Binder mutations against a Moraxella diphosphokinase

The target is 2-amino-4-hydroxy-6-hydroxymethyldihydropteridine diphosphokinase from Moraxella, possibly a single domain of it.

Target sequence: MAIKTVLLGLGSNVCQDKLNQGILLLGSLGSCVVSDVISGQDYTACSRRTYDNVCLLLSLTHANELVDLLDIFKKIEIQCGRDSRRKTAQYDYEVAMDIDVLAWQIGDDWHADGRRLPLKPHEKIAAKQVAKQLFDWGVIY

Starting minibinder: MSLAMRLVEAVKSILDSPKRSSEQLRLTEAAVRRQLAQLEAAGDDDEETKRAIEELRTLLATLRERAERQEAEERRRQ

Co-folded model of the target and the binder:
């Protein structure tokens, strides 16, 4: 089933530069509507770093299968960071830039991974900026 | 910071990075073209955004030149 639109969550605890690289590169796949950066403390308490999050609504130029999109997103993650999970002497984990699929559109219908709901507070703030209608429809919460 | 300025910084960072493959540079070029078209169509009169759009046009030219050089280099290696 071909996907027309995706709602993505991008996160980094390294620097906003990596988020901006991800946003830029995702634009090769279609048009982007991008939220403000929502910054906060890492909820796991496994890092002393600030965690930065954006949400991005991507309207694909060409409809893709979910498996193919996940491959592309993985390649973008790699290009934006050398080794996003490498432990440094000062830190438990570095997350250079992660791309999460929060919701996706097939035809006129939207879907979300129920295991990720409800969205974390920072995800809700960012997602409402770019996809408020999905909250109104109850697709995400 | 405006989205346009965030994109300027991203392109500069990619151009300053260790050597990239021609495929990576062409992906970046395509992304800049598409994002620039969207920014221009939005018609934002904000001075920061207008300045960033001009800078993106310059960076796009640099990306094209870099990608062409990298493609030629890769062809030589066969």
């Amino acid at each position: 089933m071909a996907i027309k639109t995706v709602l993505l969550g991008l996160g980094s605890n390294v620097c906003q530069d990596k988020l901006n690289q991800g946003i830029l590169l995702l634009g090769s796949l279609g048009s982007c509507v991008v939220s403000d950066v929502i910054s906060g403390q890492d909820y796991t308490a496994c890092s002393r770093r600030t965690y930065d999050n954006v949400c991005l609504l991507l309207s694909l130029t060409h409809a893709n299968e979910l498996v193919d999109l996940l491959d592309i997103f993985k390649k973008i993650e790699i290009q934006c960071g050398r080794d996003s999970r490498r432990k440094t002497a000062q830190y438990d984990y570095e997350v250079a830039m992660d791309i999460d699929v929060l919701a996706w559109q097939i035809g006129d219908d939207w879907h979300a991974d129920g295991r990720r709901l409800p969205l974390k507070p920072h995800e809700k703030i960012a997602a409402k900026q770019v996809a408020k209608q999905l909250f109104d429809w109850g697709v995400i919460y | 910071m405006s989205l346009a300025m965030r994109l300027v910084e991203a392109v500069k960072s990619i151009l300053d990075s260790p050597k990239r493959s021609s495929e990576q540079l062409r992906l970046t070029e395509a992304a800049v073209r598409r994002q620039l078209a969207q920014l221009e169509a939005a018609g934002d009169d904000d001075e920061e955004t207008k300045r960033a759009i001009e800078e993106l046009r310059t960076l796009l030219a640099t990306l094209r030149e870099r990608a062409e050089r990298q493609e030629a280099e890769e062809r030589r290696r066969q």

All structures and binding outcomes here are computed predictions, untested by experiment.

1. Q: In the binder's second helix, R34 hydrogen-bonds to the target's T61 and G27 backbone and rests on its G30. Is R34→N predicted to compromise recognition of the target? A: No, predicted recognition improves, and this mutant becomes the baseline. N34 keeps only the bond to G27. A short amide may make that bond with less loss of flexibility than a long arginine.

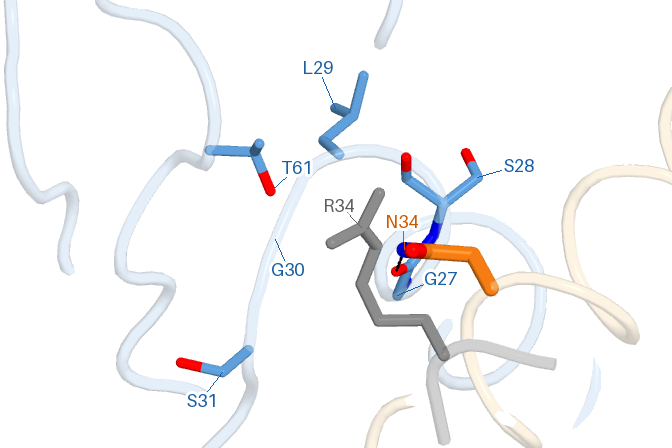
R34→N near target G27, G30 and T61, with the old side chain gray, the new one orange and target residues blue. These views use one predicted model apiece and draw its polar contacts as dashes; the description keeps to bonds found in a majority of the models.

2. Q: The binder's Q24, also in the second helix, lies against target Q79. Can you say whether Q24→T raises predicted binding? A: It doesn't; predicted binding is flat, and the baseline stands. Threonine keeps the packing and adds a hydrogen bond to Q79, but binder Q35 loses its hold on target I23 and G27. The gain and loss may cancel.

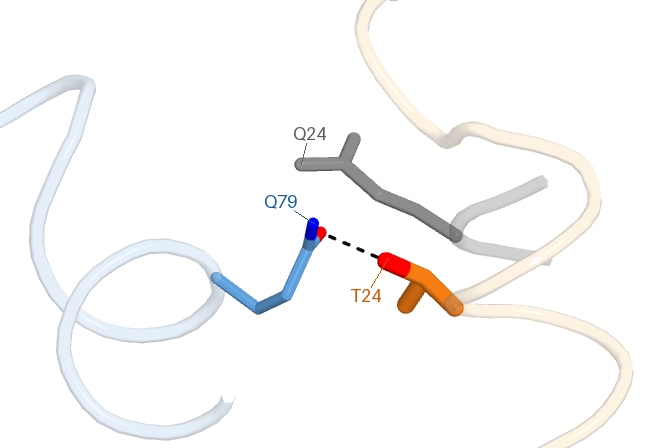
Q24→T beside target Q79.

3. Q: Q24→R puts a long, charged side chain in place of the glutamine touching target Q79. Would this be a stronger or a weaker candidate? A: Weaker, the prediction suggests, so Q24 stays. Arginine still packs on Q79 and adds hydrogen bonds to its backbone and to target Q21. These contacts don't explain the decline, though positive charge near target K75 could be unfavorable.

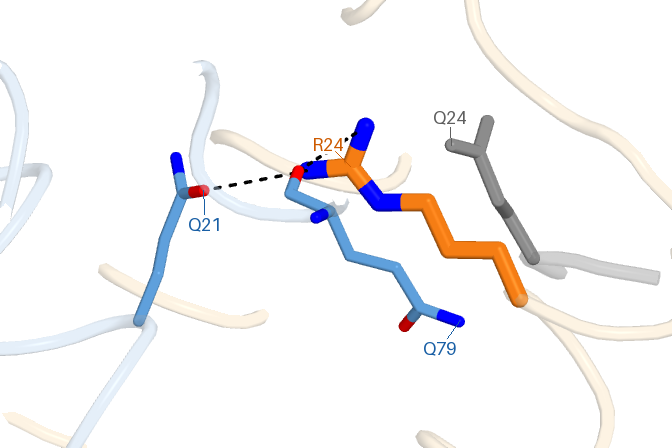
Q24→R with target Q21 and Q79.

4. Q: In the binder's first helix, R6 packs on and hydrogen-bonds to target N20, while S13 hydrogen-bonds to target Q21. Would R6→E/S13→K be a step backward? A: Yes, predicted binding worsens sharply, and the pair is dropped. E6 only grazes N20. Salt bridges form from K13 to target D17 and from binder E23 to target K75, but binder L3, A10 and Q35 lose contacts with target V34, L24 and I23, respectively. The new charge pairs apparently cannot repay the losses, and neither mutation can be blamed alone.

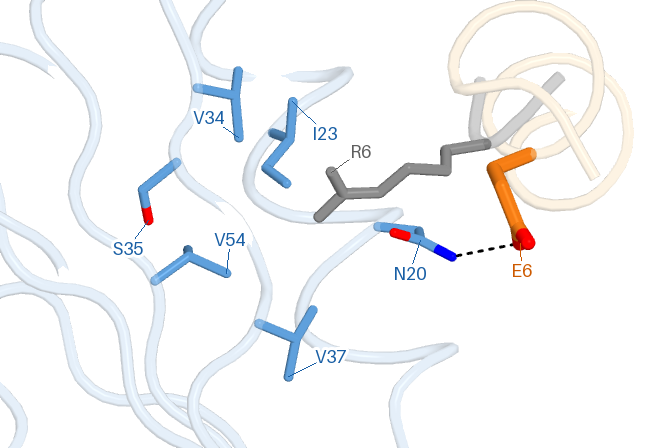
The R6→E site, with target N20, I23 and V34.

5. Q: Binder R6 holds target N20, and the neighboring L7 packs on target L24. Is the binder predicted to bind better with R6→Q/L7→Y? A: No, far worse, and the baseline stays. No reliable binding arrangement emerges, so there are no new contacts to read. Glutamine may be too short to replace arginine, or tyrosine too bulky beside L24, or both.

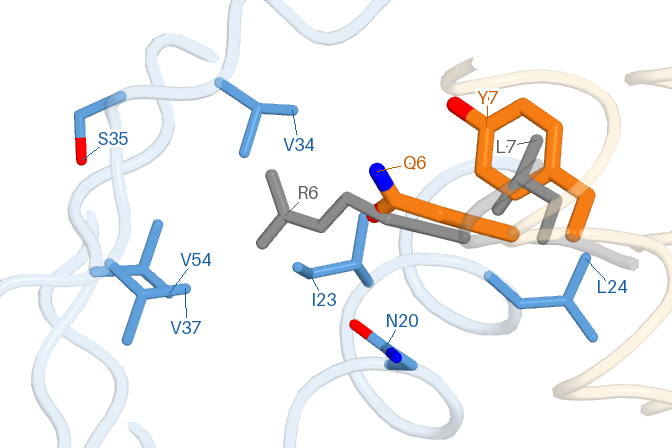
R6→Q/L7→Y near target N20, I23 and L24.

6. Q: V11, in the binder's first helix, also presses on target L24. Is V11→W expected to compromise recognition? A: Yes, predicted recognition is severely compromised, and valine stays. The mutant cannot be placed on the target with confidence. Tryptophan is hydrophobic like valine but much larger, and the space around L24 probably cannot take its rings.

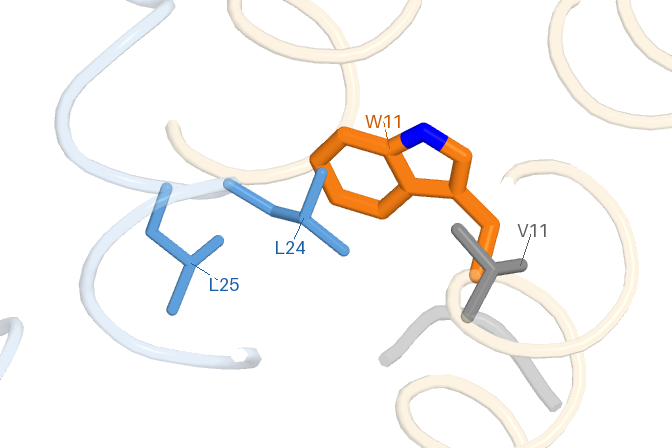
V11→W by target L24 and L25.

7. Q: The binder's A10 nestles against N20, Q21 and L24 on a target helix. Does A10→H raise predicted binding? A: It doesn't; it lowers it greatly and is discarded. The modelled complex is too uncertain to interpret. Alanine's methyl group lets helices approach closely, and a histidine ring would likely push them apart.

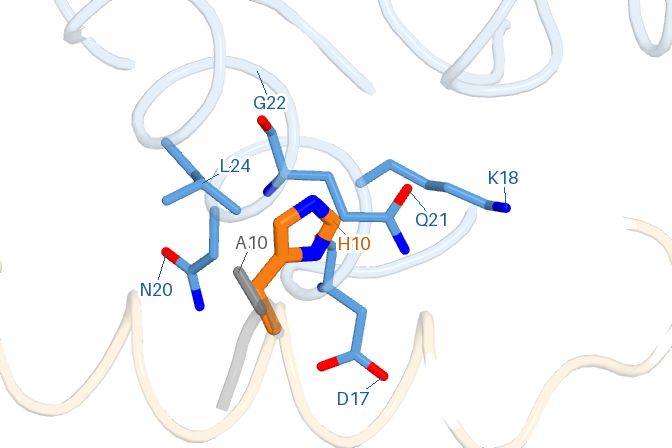
A10→H superimposed on the baseline, near target N20, Q21 and L24.

8. Q: Binder N34 hydrogen-bonds to the backbone of target G27. Would N34→Y make a stronger or a weaker candidate? A: Weaker, by prediction, so asparagine remains. Tyrosine gives up that bond, lies across target G27, S28 and G30, and hydrogen-bonds to target T61. Binder Q38 trades packing on target S31 for a hydrogen bond. Arginine and tyrosine both reach T61 and both trail asparagine, suggesting that a compact backbone partner matters more than reach.

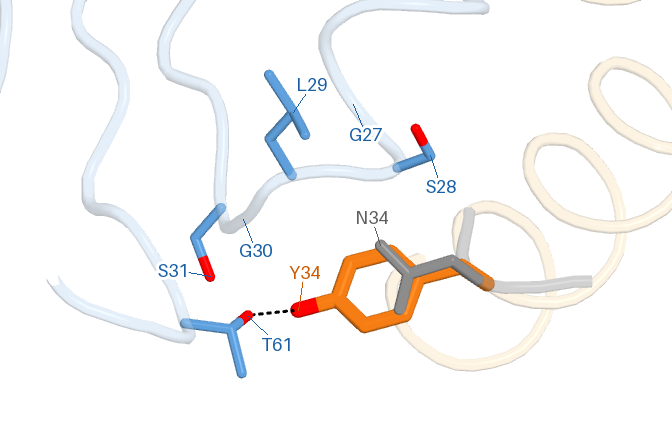
N34→Y with target G27, S28, G30 and T61.

9. Q: Farther along the binder's second helix, Q38 hydrogen-bonds to the target's G30 backbone and packs on its S31. Would Q38→M be a step backward? A: No, in the prediction it is more like standing still, and the baseline is retained. Methionine keeps the packing without the bond, while binder S17 gains a hydrogen bond to target D83. The amide at 38 seems dispensable.

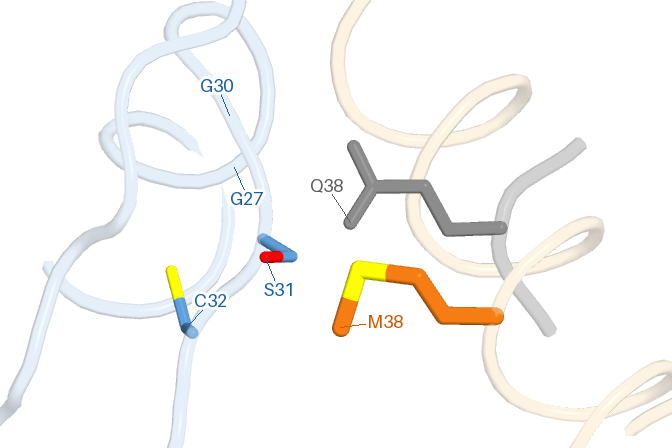
Q38→M beside target G30, S31 and C32.

10. Q: Binder A10 touches target N20, Q21 and L24, and V11 shares L24. Is the binder expected to bind better with A10→L/V11→W? A: No, much worse, and neither mutation is kept. The binder docks differently, with L10 on target K75 and I76 and W11 on target S28 and L29. The added bulk probably rules out the original fit. V11→W is already very damaging alone, so leucine's share is unclear.

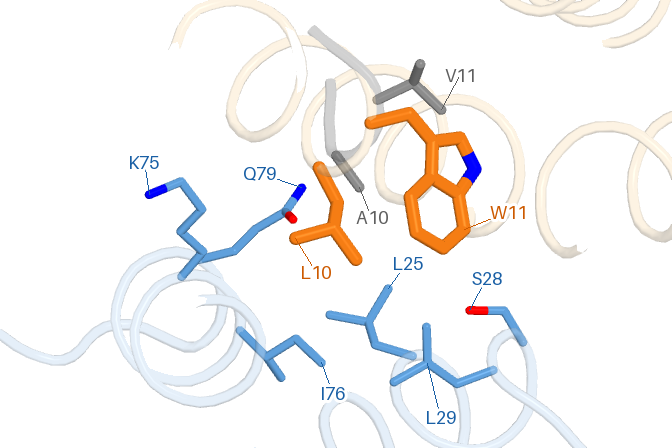
A10→L/V11→W with the designs superimposed, showing target S28, L29, K75 and I76.

11. Q: From the loop between the binder's first and second helices, R20 hydrogen-bonds to the backbone of target Q79. Is R20→E predicted to compromise recognition? A: Yes, predicted recognition suffers, and arginine stays. E20 merely brushes Q79, although binder N34 gains packing on target G27. Arginine can donate a hydrogen bond to a backbone carbonyl and glutamate cannot, which plausibly explains the decline.

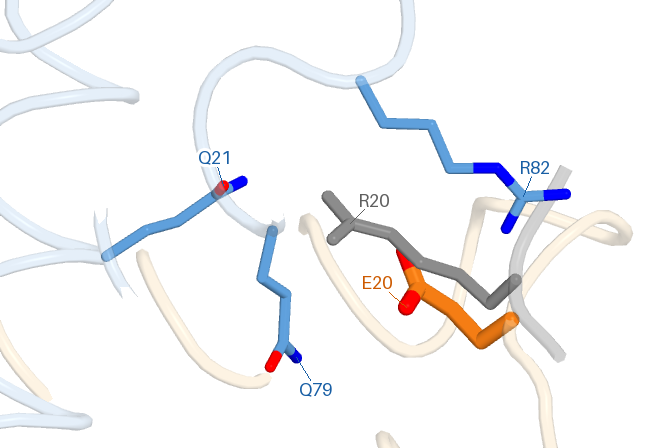
R20→E near target Q21, Q79 and R82.

12. Q: T28, in the binder's second helix, hydrogen-bonds to target Q79. Can you say whether T28→Y raises predicted binding? A: It doesn't; the prediction is level, and the baseline holds. Tyrosine packs on target L25 and Q79, and binder S13 meets target D17, but binder L3 and V11 slip off target V34 and L24. The ring seems to fit at some cost to the first helix.

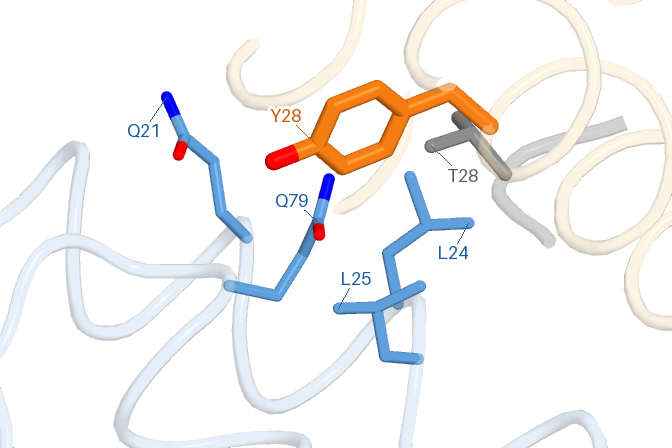
T28→Y with target L24, L25 and Q79.

13. Q: Binder L7 rests on target L24, and A10 on target N20, Q21 and L24. Would L7→M/A10→F give a stronger or a weaker candidate? A: Far weaker, the model suggests, and the pair is set aside. No trustworthy complex is found. Crowding by phenylalanine would agree with the histidine result at position 10, but methionine's effect cannot be separated.

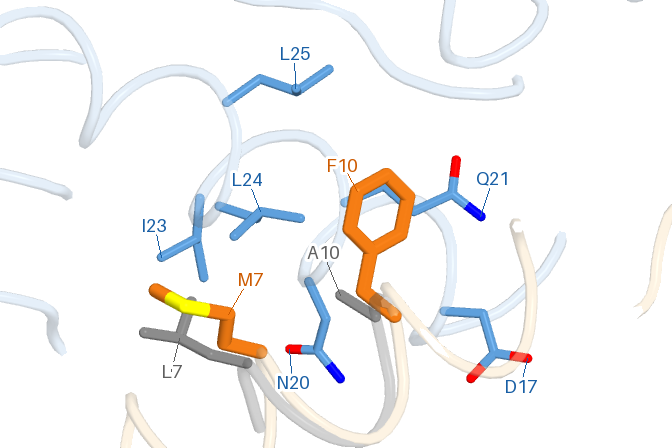
L7→M/A10→F superimposed on the baseline, near target N20, Q21 and L24.

14. Q: The binder's L27, in the second helix, makes only glancing contact with target L25 and Q79. Would L27→S be a step backward? A: No, predicted binding holds about steady, and the baseline is unchanged. Serine has no consistent contact with the target. The leucine was probably contributing little, so little is lost with it.

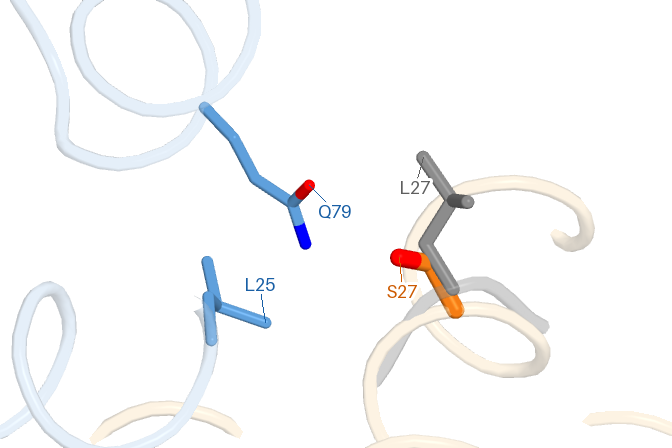
L27→S near target L25 and Q79.

15. Q: S13, late in the binder's first helix, hydrogen-bonds to target Q21. Is the binder predicted to bind better with S13→P? A: No, worse, so serine stays. Proline hardly reaches Q21, and binder I14 loses its packing there too. Proline lacks both serine's hydroxyl and the backbone NH that helices rely on, so it may disturb its neighbor as well as remove a bond.

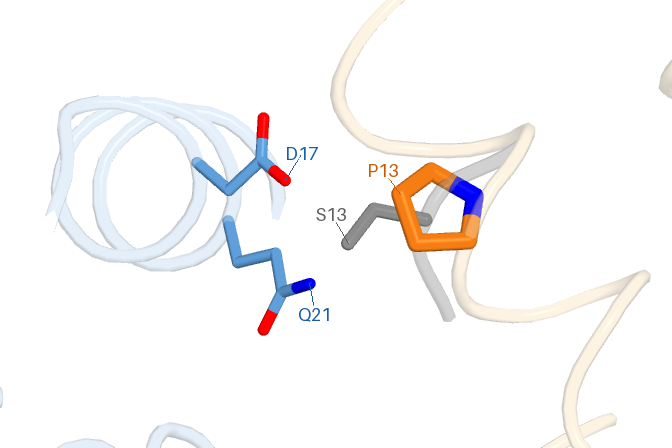
S13→P beside target D17 and Q21.

16. Q: A31, in the binder's second helix, packs against target L24, L25 and S28. Is A31→G expected to compromise recognition? A: No, predicted recognition improves, and the mutation joins R34→N in the baseline. Glycine only skims target L24, G27 and S28. Binder A30 now packs on target S28, and binder Q38 bonds to the target's C32 backbone. Meanwhile binder A10 loses packing on target L24, and binder S13 and Q35 lose their bonds to target Q21 and I23. Removing the methyl may let the helix settle closer, though these mixed changes don't establish that.

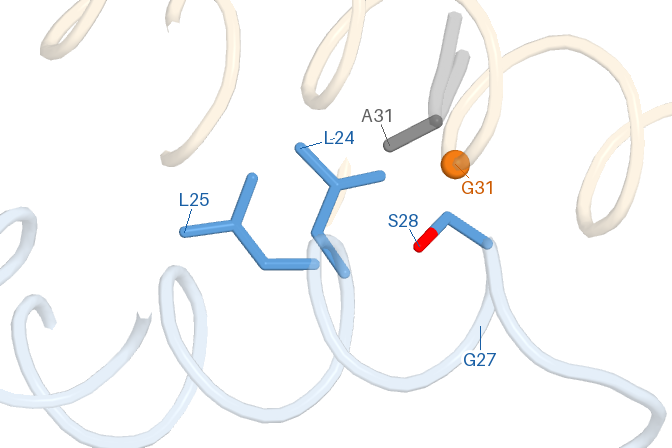
A31→G facing target L24, L25, G27 and S28.

17. Q: In this baseline, binder Q24 still leans on target Q79. Does Q24→I raise predicted binding? A: It doesn't; predicted binding is much the same, and the baseline stays. Isoleucine also packs on Q79. Binder I14 and E23 gain contact with target L25 and K75, while binder L27, V32 and Q38 lose packing on target L25, L24 and S31. Uncharged side chains of moderate size appear interchangeable here.

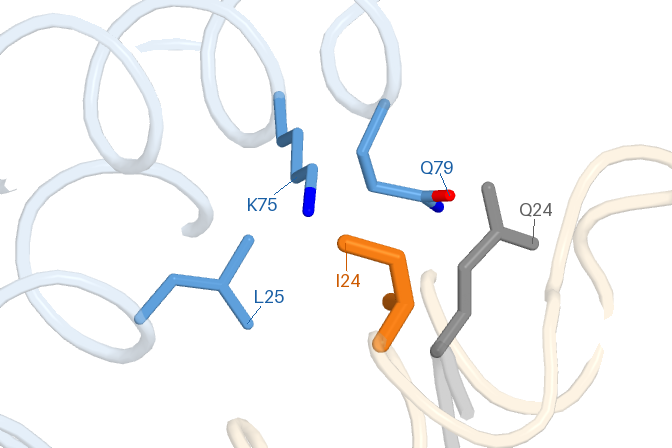
Q24→I with target L25, K75 and Q79.

18. Q: Binder V11 and V32 pack on target L24 from the first and second helices. Would V11→Y/V32→A be a stronger or a weaker candidate? A: Much weaker, as modelled, so both valines remain. Y11 still touches L24, A32 has no lasting target contact, and binder S13 regains its bond to target Q21. A ring at 11 may crowd the site, as tryptophan seems to, but the loss of valine at 32 could also contribute.

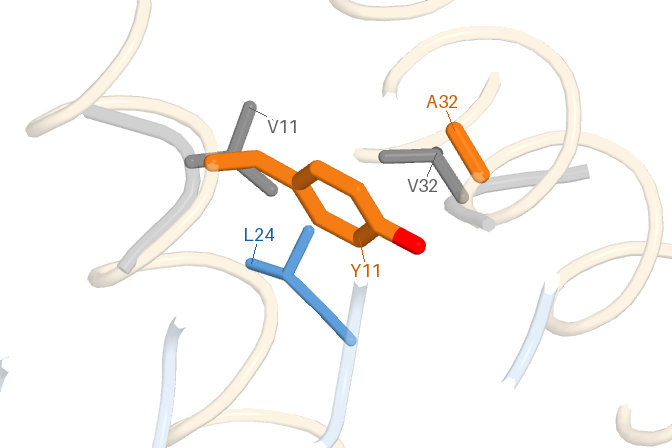
V11→Y/V32→A around target L24.

19. Q: Binder Q24 packs on target Q79, while Q35, farther along the same helix, only grazes target I23, L24, G27 and C32. Would Q24→I/Q35→Y be a step backward? A: No, it is a predicted step forward and becomes the baseline. I24 stays on Q79. Y35 packs against I23, L24, G27 and C32 and hydrogen-bonds to the I23 backbone. Binder A10 and T28 gain packing on target L24 and binder S13 bonds to target Q21, while binder L7, L27 and V32 lose some contacts. Since Q24→I alone is neutral, tyrosine probably supplies the gain by filling a loosely occupied hollow, though it is never tried alone.

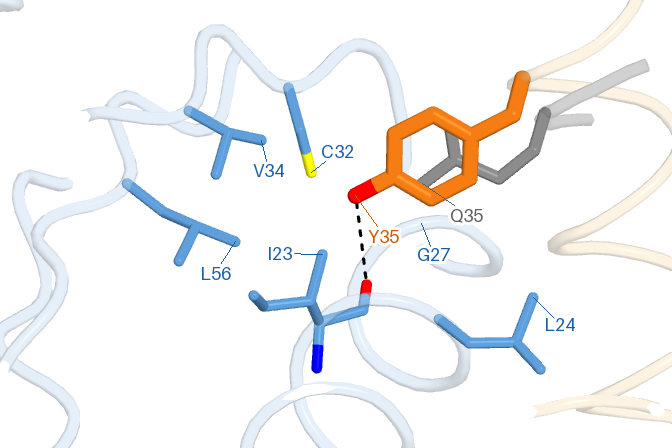
The Q35→Y site, with target I23, L24, G27 and C32.

The best design overall carries Q24→I/A31→G/R34→N/Q35→Y. Its interface is modelled with confidence, and it is predicted to bind far better than the starting binder.

Final sequence: MSLAMRLVEAVKSILDSPKRSSEILRLTEAGVRNYLAQLEAAGDDDEETKRAIEELRTLLATLRERAERQEAEERRRQ

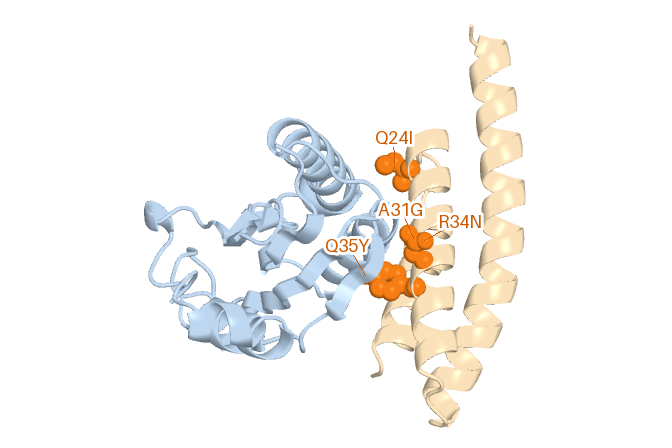
The whole final complex, with the target pale blue, the binder pale orange and the mutated side chains as orange spheres.

The predictions favor a close fit around the target helix running from N20 to S28. On the binder's first helix, that means a small A10 with aliphatic L7 and V11 around target L24, flanked by R6 and S13 as hydrogen-bond partners for target N20 and Q21. On the second helix, they favor glycine at 31, a short amide at 34 for the target's G27 backbone and, most likely, tyrosine at 35, whose ring and hydroxyl suit the patch between target I23 and C32. Binder positions 24, 27, 28 and 38 are more forgiving.

The predictions disfavor bulk at binder positions 10 and 11, proline at 13, glutamate at 20, arginine at 24 and long side chains at 34. Both mutants that replace R6 also fare badly, though each carries another mutation. Extra hydrogen bonds and salt bridges do not reliably improve predicted binding, and side chains sized to the available space appear to matter more.